Mutating a helical minibinder against FliT

The target is the flagellar protein FliT from the Pseudomonas syringae group.

Target sequence: MTTDLTNDEGFDCFFSREEMLEQQCRLLIEETGQSWLEIKRARQSIAKLVQMNAQLYSDLTSLKKEHHRLRWELSEHLRLGGKEAGKQSNAYLGAYGRTE

Starting binder sequence: SSKKKRKKRDKLVEKIEKIFKEMIIIHKIIQKLVKIVIEKEDESDDDNDDDDDDEEIVELQRQIEWLQDRLQKLMKEYKTLKRMLKSL

A model of the two together, with the target as the first chain:
């Protein structure tokens, strides 16, 4: 009576064994569904990481070319006597005078 | 004044070089971690209980995301410093 198997008293939330098993099954189904959503999100996240990795590789490849050019320009500037480059293009930086 | 400008330019060049080298290192680490994540994902398809592998994959993903974000920030800083160098 106080543990409320069948009666309508204040804490009448105790259920038959069959009702408790049905409740447990519903909870397991919900938990399984949540687990599937988490796995799906993780796999989508990995695909996003791979896609970002490819983009960063492309961007870094472009920056490597820019940096090699910058190193060349700076090396030519130092070899040509430390001329103040200002806003000169790299082609004109290389063309002006060794004699400084 | 001319020595000040050259000293400022030399400091910018040094910082740009450090950032470029750091970008290369971070990219190499990202490549290794991405390879590991792909290999672990293939292993978990065998439908056993590898809960430890799932947590490890999630942690690796977070490390990769952090490194990718840092690499993007370094690329942005590189471009900014290069622009400043050209304005000198």
């Amino acid at each position: 009576m106080t543990t409320d198997l069948t009666n309508d008293e204040g804490f009448d939330c105790f259920f038959s064994r069959e009702e408790m098993l049905e409740q447990q099954c519903r909870l397991l189904i919900e938990e399984t569904g949540q687990s599937w959503l988490e796995i799906k999100r993780a796999r989508q996240s990995i695909a996003k990481l791979v896609q970002m990795n490819a983009q960063l590789y492309s961007d870094l490849t472009s920056l490597k070319k820019e940096h090699h050019r910058l190193r060349w320009e700076l090396s030519e500037h130092l070899r040509l006597g430390g001329k103040e480059a200002g806003k000169q293009s790299n082609a004109y930086l290389g063309a002006y005078g060794r004699t400084e | 004044s001319s020595k000040k400008k050259r000293k400022k330019r030399d400091k910018l060049v040094e910082k740009i070089e450090k950032i470029f080298k750091e970008m290369i290192i971070i990219h190499k680490i990202i490549q290794k971690l991405v390879k590991i994540v792909i290999e672990k994902e293939d292993e978990s398809d065998d439908d056993n209980d590898d809960d430890d592998d799932d947590e490890e994959i999630v942690e690796l993903q977070r490390q990769i995301e952090w490194l990718q974000d840092r690499l993007q920030k370094l690329m942005k800083e590189y471009k900014t410093l290069k622009r400043m160098l050209k304005s000198l």

All structures and binding effects described here come from computation, not from measurement.

Binding to the target under D54M, Y78F and K86R is predicted to be severely impaired. The mutant cannot be placed reliably on the target, so only the old contacts offer clues. Binder D54 has no steady partner, but Y78 hydrogen-bonds to target H67 through a hydroxyl that phenylalanine lacks, and K86 forms a salt bridge with target E73.

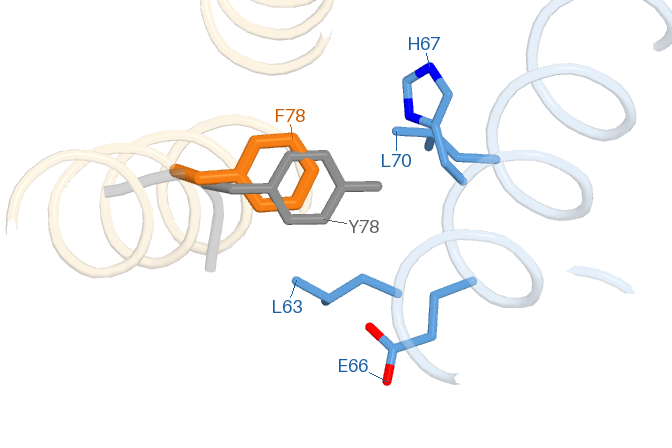
Y78F overlaid on the earlier pose near target L63, E66, H67 and L70, with the old side chain gray, the new one orange and target residues blue. Each close-up shows one of several predicted models, with close polar atoms joined by dashes; only those that persist from model to model count as bonds in the text.

Predicted binding after K5L and Q68Y deteriorates sharply, leaving no dependable pose. Binder K5 makes no lasting contact, whereas Q68, on the second helix, hydrogen-bonds to the backbone of target L49 and rests against M52 and L56. A bulky tyrosine may not fit where that amide sits.

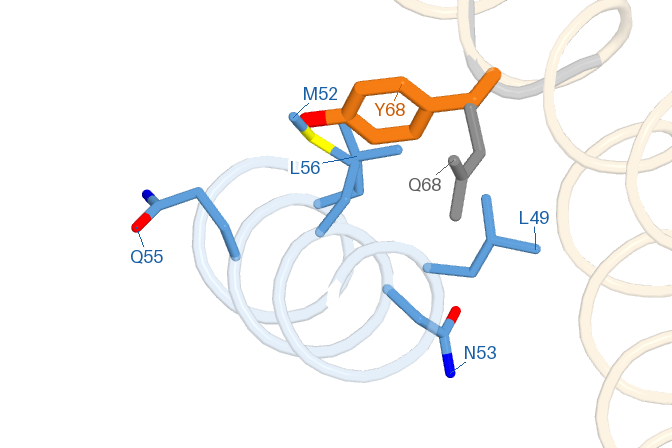
Q68Y overlaid on the earlier pose near target L49, M52, N53 and L56.

Following E65D and L85I, the modelled complex is far less stable, and its arrangement is uncertain. Binder E65 lies against target L49, and L85 only grazes target L70 and L74. Both replacements suit helices less well than the originals, but these modest contacts do not explain so large a drop.

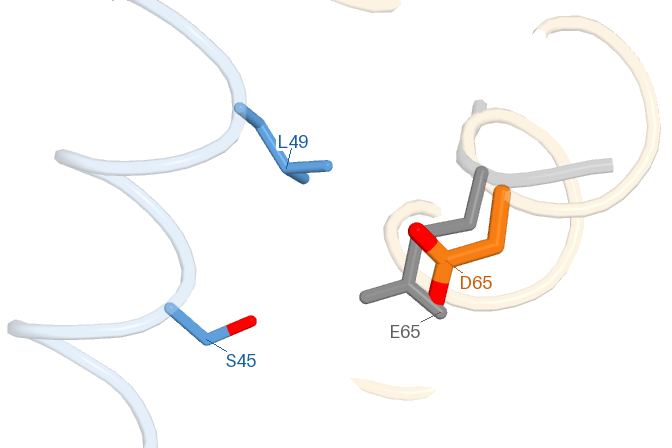
E65D overlaid on the earlier pose near target S45 and L49.

Applied to the starting design, Q31F with K86S is predicted to disfavor binding. Binder Q31 hydrogen-bonds to target N53, which the new phenyl ring merely brushes, and the short S86 gives up the salt bridge to target E73. Either lost polar contact could account for the decline.

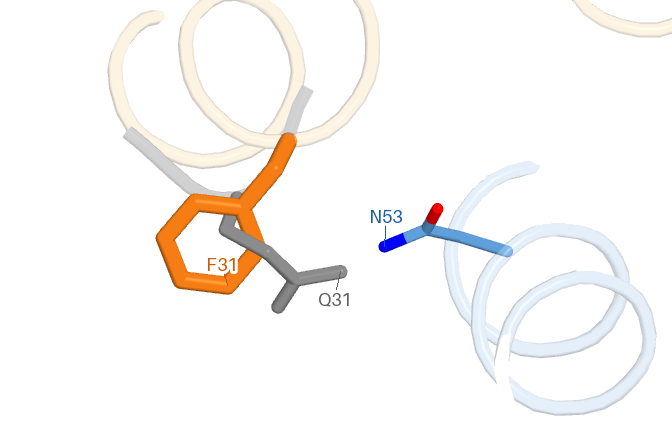
Q31F beside target N53.

The F20K and I38V mutant is expected to engage the target much less strongly than the starting design, and it finds no clear pose. Binder F20, on the first helix, rests against target K64 and H67, while I38 hardly reaches target V50. Trading the ring for a positive charge beside a target lysine is the likelier problem.

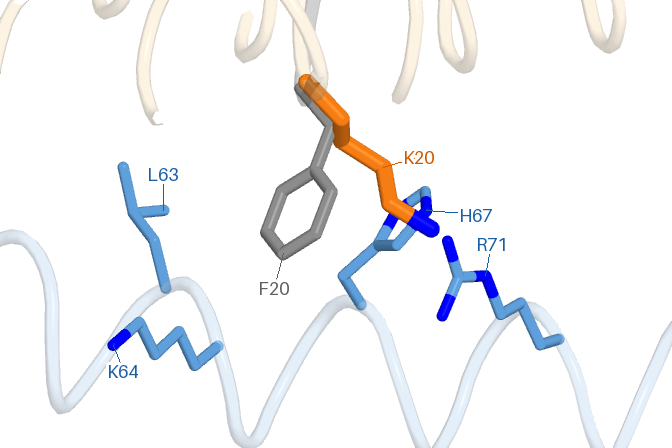
F20K overlaid on the earlier pose near target L63, K64, H67 and R71.

Binding under E17D, M75R and K82R is computed to be greatly impaired, with no trustworthy placement. Binder E17 hydrogen-bonds to target H67 and pairs with R71, a reach that aspartate may lack. M75 nestles among target L56, D59, L60 and L63, a mostly nonpolar patch that probably suits arginine poorly. K82R keeps the charge that pairs with target E66 but alters its shape.

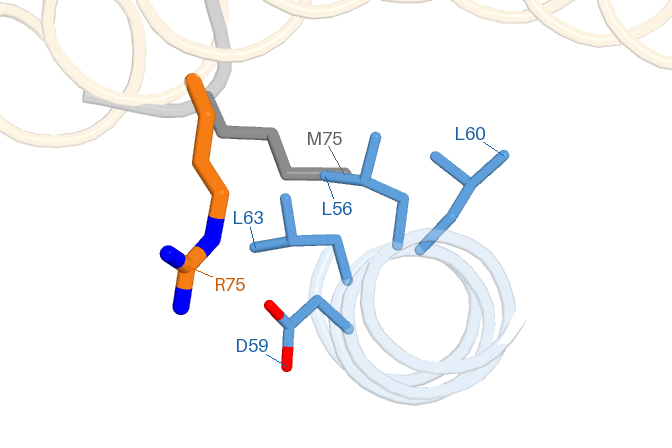
M75R overlaid on the earlier pose near target L56, D59, L60 and L63.

Modelled binding after E17G, E41R and K82F deteriorates drastically, and the binder's position is unresolved. The mutations remove the side chains that form salt bridges with target R71 and E66, and glycine tends to loosen a helix. At binder position 41, which touches target I46, arginine also brings a positive charge near target R43.

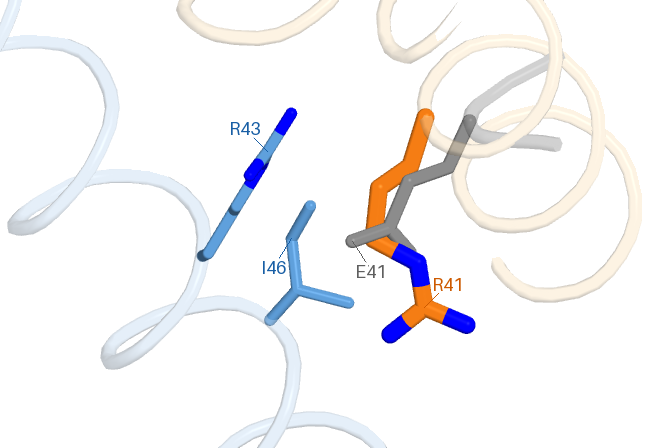
E41R with target R43 and I46.

Following H27F, E41F and D54M, the predicted complex is more stable. Binder H27 touches target Y57 and L60, and F27 extends this to N53 and L56. Binder E41 touches only target I46, whereas F41 also covers I39, A42 and R43. M54 has no steady partner, so the gain plausibly comes from the rings burying nonpolar surface, although no mutation is tested alone. It comes despite binder Q31 losing its hydrogen bond to target N53 and Q61 leaving target I46. All three mutations are carried forward in what is now the best design so far.

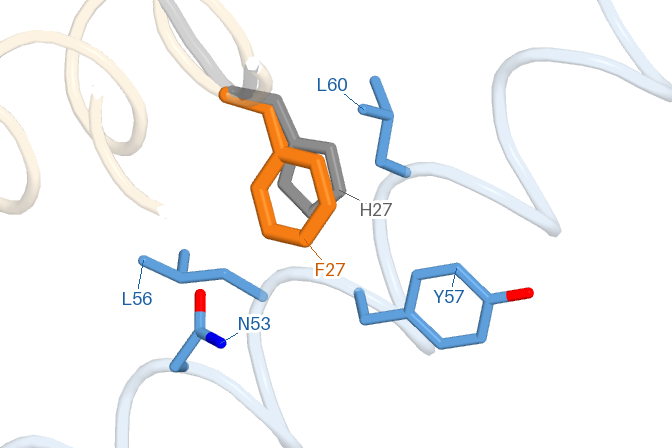
H27F, with the old binder overlaid on the new pose, near target N53, L56, Y57 and L60.

Applied to the best design so far, Q61E, E65A and Y78F together disfavor predicted binding. Binder E61 keeps contact with target L49 and adds a hydrogen bond to S45, and L85 now meets target L74. However, A65 scarcely reaches target L49, and F78 still rests on target L63 and H67 but cannot hydrogen-bond. These losses appear to outweigh the gains.

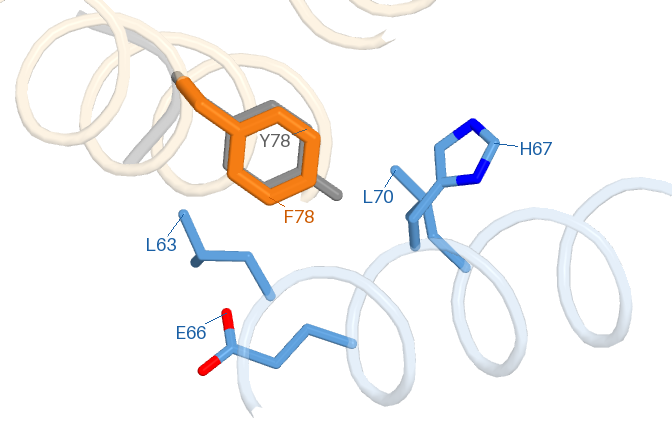
Y78F near target L63, E66, H67 and L70.

The Y78F and K86R mutant is predicted to engage the target less strongly than the best design so far. Binder K86 has no steady partner in that design, and R86 gains a salt bridge to target E73 but sits near the like charge of R69. Binder E17 leans closer on target H67, while F78 again lacks the hydrogen bond to it. Every mutant with Y78F has fared worse, which suggests that the hydroxyl matters, though it is never removed alone.

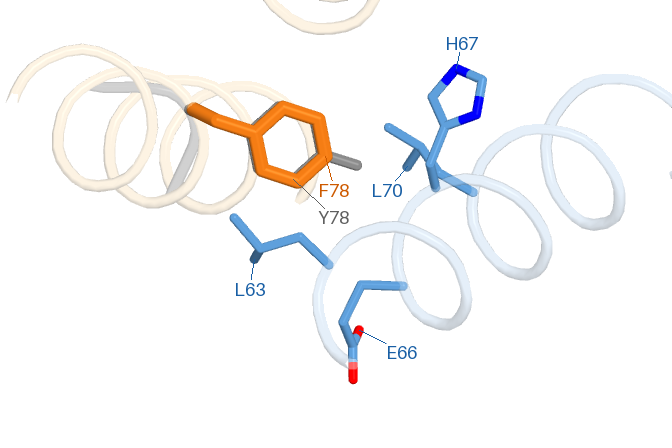
Y78F with target L63, E66, H67 and L70.

Binding under D69A and M75F is predicted to be impaired. Binder position 69 has no steady contact before or after. F75 keeps target D59, L60 and L63 but loses L56. Binder K82 settles against target E66, yet Q72 also leaves target L56, and F27 leaves N53. A rigid ring seems to fit this patch less well than flexible methionine.

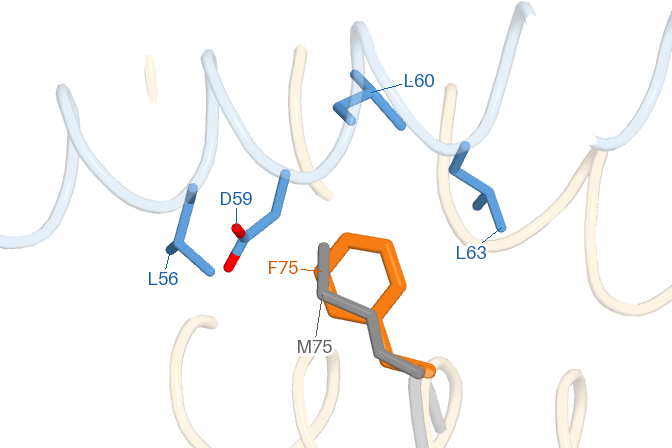
M75F among target L56, D59, L60 and L63.

Computed binding after F41Y and M75L deteriorates steeply. Binder Y41 gains a hydrogen bond to target R43 but lets go of I39 and A42, and L75 keeps only target L63. Although binder F20 now reaches target L63, I24, F27 and E65 lose target L60, N53 and L49, respectively. Hydrophobicity at position 75 is apparently not enough without the right shape.

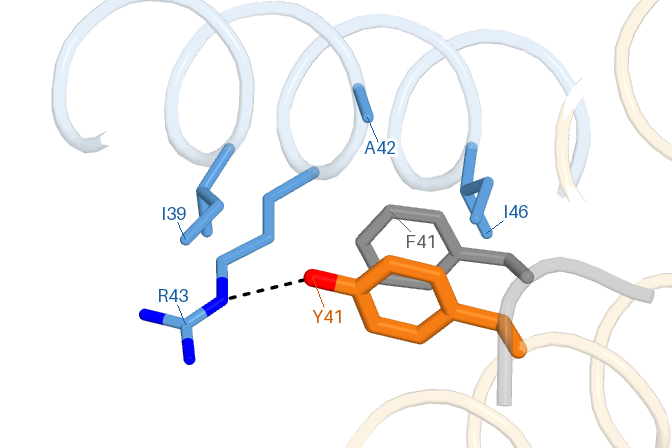
F41Y near target I39, A42, R43 and I46.

Following F41K, E65Q and K79Y, the modelled complex is about equally stable, and the mutations are not kept. Binder K41 retains only target I46, Q65 just skims target L49, and F27 loses target N53. In return, Y79 adds target E66 to the lysine's contact with L63, F20 reaches L63, and Q31 regains its hydrogen bond to N53. The changes may cancel, so the ring at position 41 does not look indispensable.

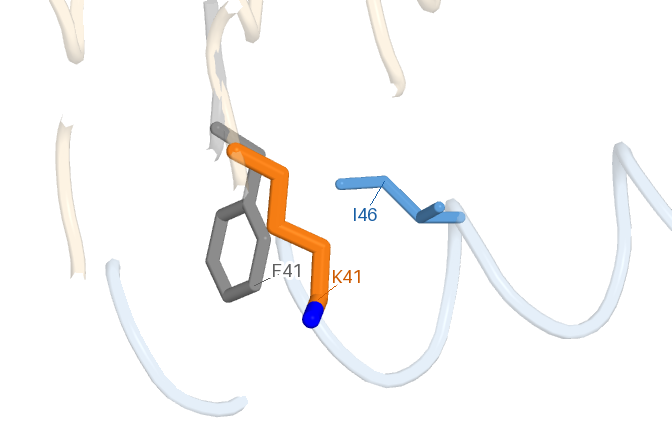
F41K, with the old binder overlaid on the new pose, beside target I46.

Applied to the best design so far, R9E, F27M and L71T are expected to disfavor binding heavily, and no reliable complex emerges. Binder R9 has no lasting partner, but F27 and L71 meet target L56 from different helices. Losing the ring and shrinking the leucine to a polar threonine probably leaves this central leucine poorly covered.

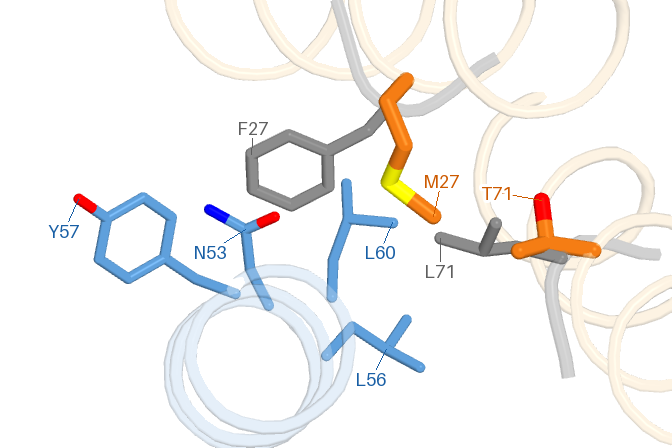
F27M and L71T overlaid on the earlier pose near target N53, L56, Y57 and L60.

The M75W and L85W mutant is predicted to engage the target far less strongly than the best design so far, without a settled pose. Binder M75 fills the patch between target L56 and L63, and L85 rests on target L70. Tryptophan may be too large at either site.

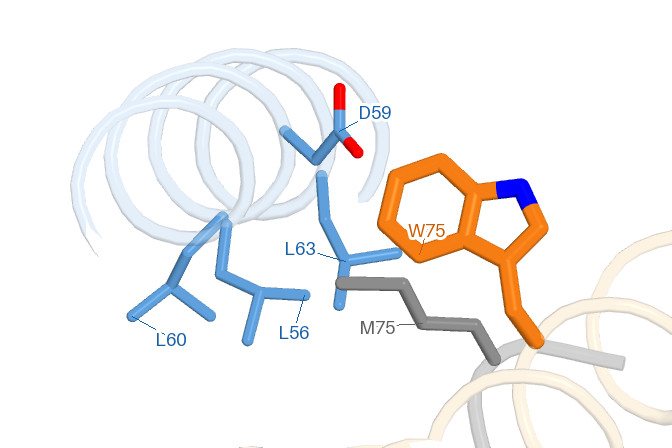
M75W with target L56, D59, L60 and L63.

Binding under K21M, F27I and I64V is modelled as badly impaired, and the docking is uncertain. Binder K21 has no steady contact. Branched isoleucine is unlikely to reproduce the flat face that F27 presents to target Y57 and its neighbors, and valine shortens the side chain with which I64 meets target L49.

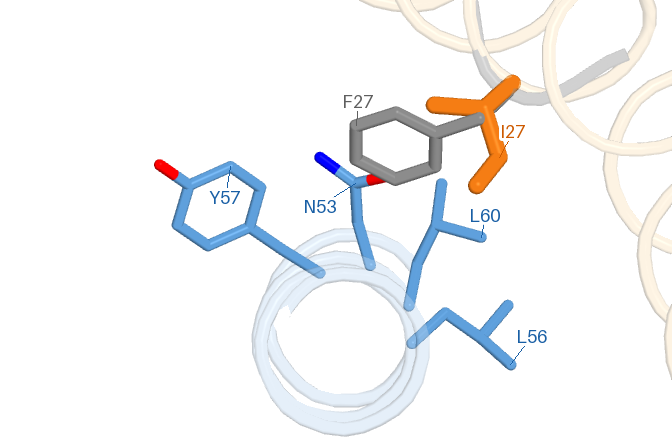
F27I overlaid on the earlier pose near target N53, L56, Y57 and L60.

Predicted binding after I16M, M75F and K79L deteriorates greatly, with no credible pose. Binder I16 only brushes target H67 and L70, while M75 and K79 both touch target L63. The earlier mutant with M75F lost less, so the changes at positions 16 and 79 may compound a poor fit at 75.

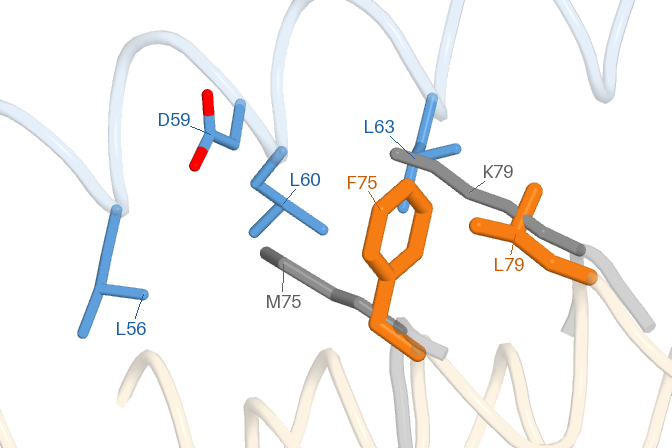
M75F and K79L overlaid on the earlier pose near target L56, D59, L60 and L63.

Following M23F, F27W and Y78I, the computed complex is much less stable and has no well-defined geometry. Binder M23 and Y78 both rest on target L63, and F27 lies against target L60 a helical turn away. Larger rings at 23 and 27 could crowd this stretch, while isoleucine cannot keep the hydrogen bond to target H67.

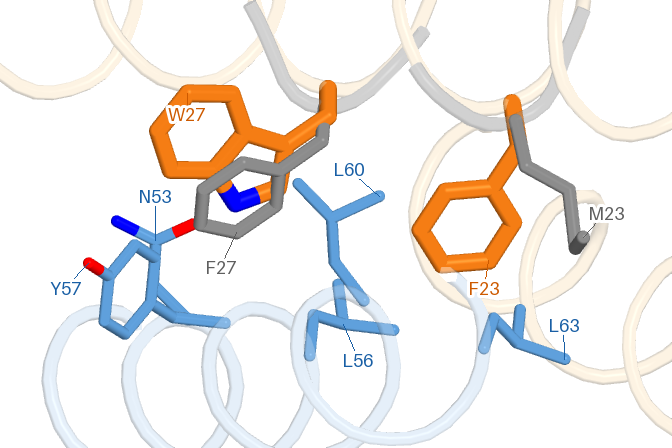
F27W and M23F with target N53, L56, Y57, L60 and L63.

Applied to the best design so far, Q31N with Q61E is predicted to favor binding, and both mutations are kept. Binder Q31 barely reaches target N53, whereas the shorter N31 hydrogen-bonds to it. E61 keeps the glutamine's contact with target L49 and adds a hydrogen bond to S45 and a salt bridge with R41. Q61E also appeared in a weaker mutant, but there it lacked the salt bridge and came with E65A and Y78F. Either mutation, or both, may supply the gain.

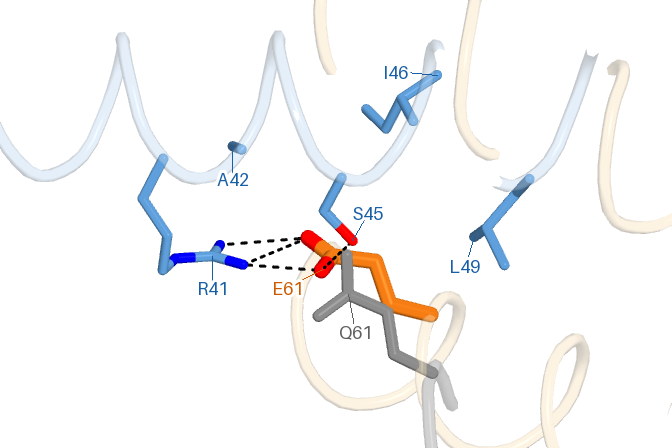
Q61E near target R41, A42, S45, I46 and L49.

This mutant is the best design overall. It carries H27F, Q31N, E41F, D54M and Q61E, its interface is modelled with confidence, and it is predicted to bind better than the starting design.

Final binder sequence: SSKKKRKKRDKLVEKIEKIFKEMIIIFKIINKLVKIVIEKFDESDDDNDDDDDMEEIVELERQIEWLQDRLQKLMKEYKTLKRMLKSL

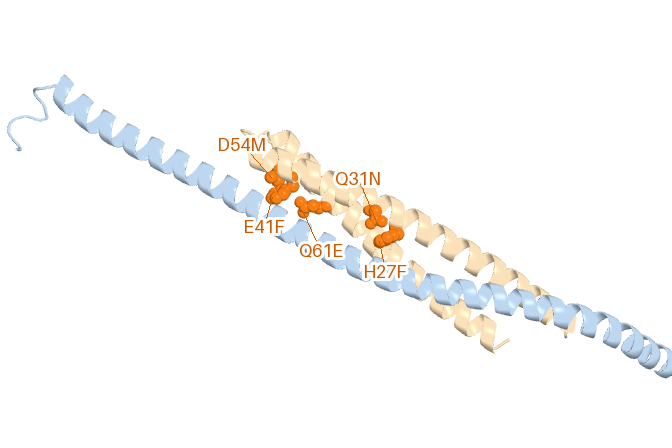
The whole final complex, with the target pale blue, the binder pale orange and side chains that differ from the start as orange spheres.

The predictions favor a binder whose two helices cover the target's nonpolar stripe of I46, L49, L56, L60 and L63 with closely fitted side chains. At the center, they favor phenylalanine at binder position 27 and flexible methionine at 75, supported by F20, M23, I24, I64, E65 and L71. Phenylalanine at 41 covers the end around target I39 and I46, though this position seems more forgiving.

Around that stripe, they favor polar groups of matching length and charge: binder E17 for target H67 and R71, N31 for N53, E61 for R41 and S45, Q68 for the L49 backbone, Y78 for H67, and K82 for E66. They weigh against replacing F27 or M75, dropping the Y78 hydroxyl, putting a positive charge at 20, and placing rings at 31 or 68. Because every mutant combines several mutations, these preferences for single positions remain inferences.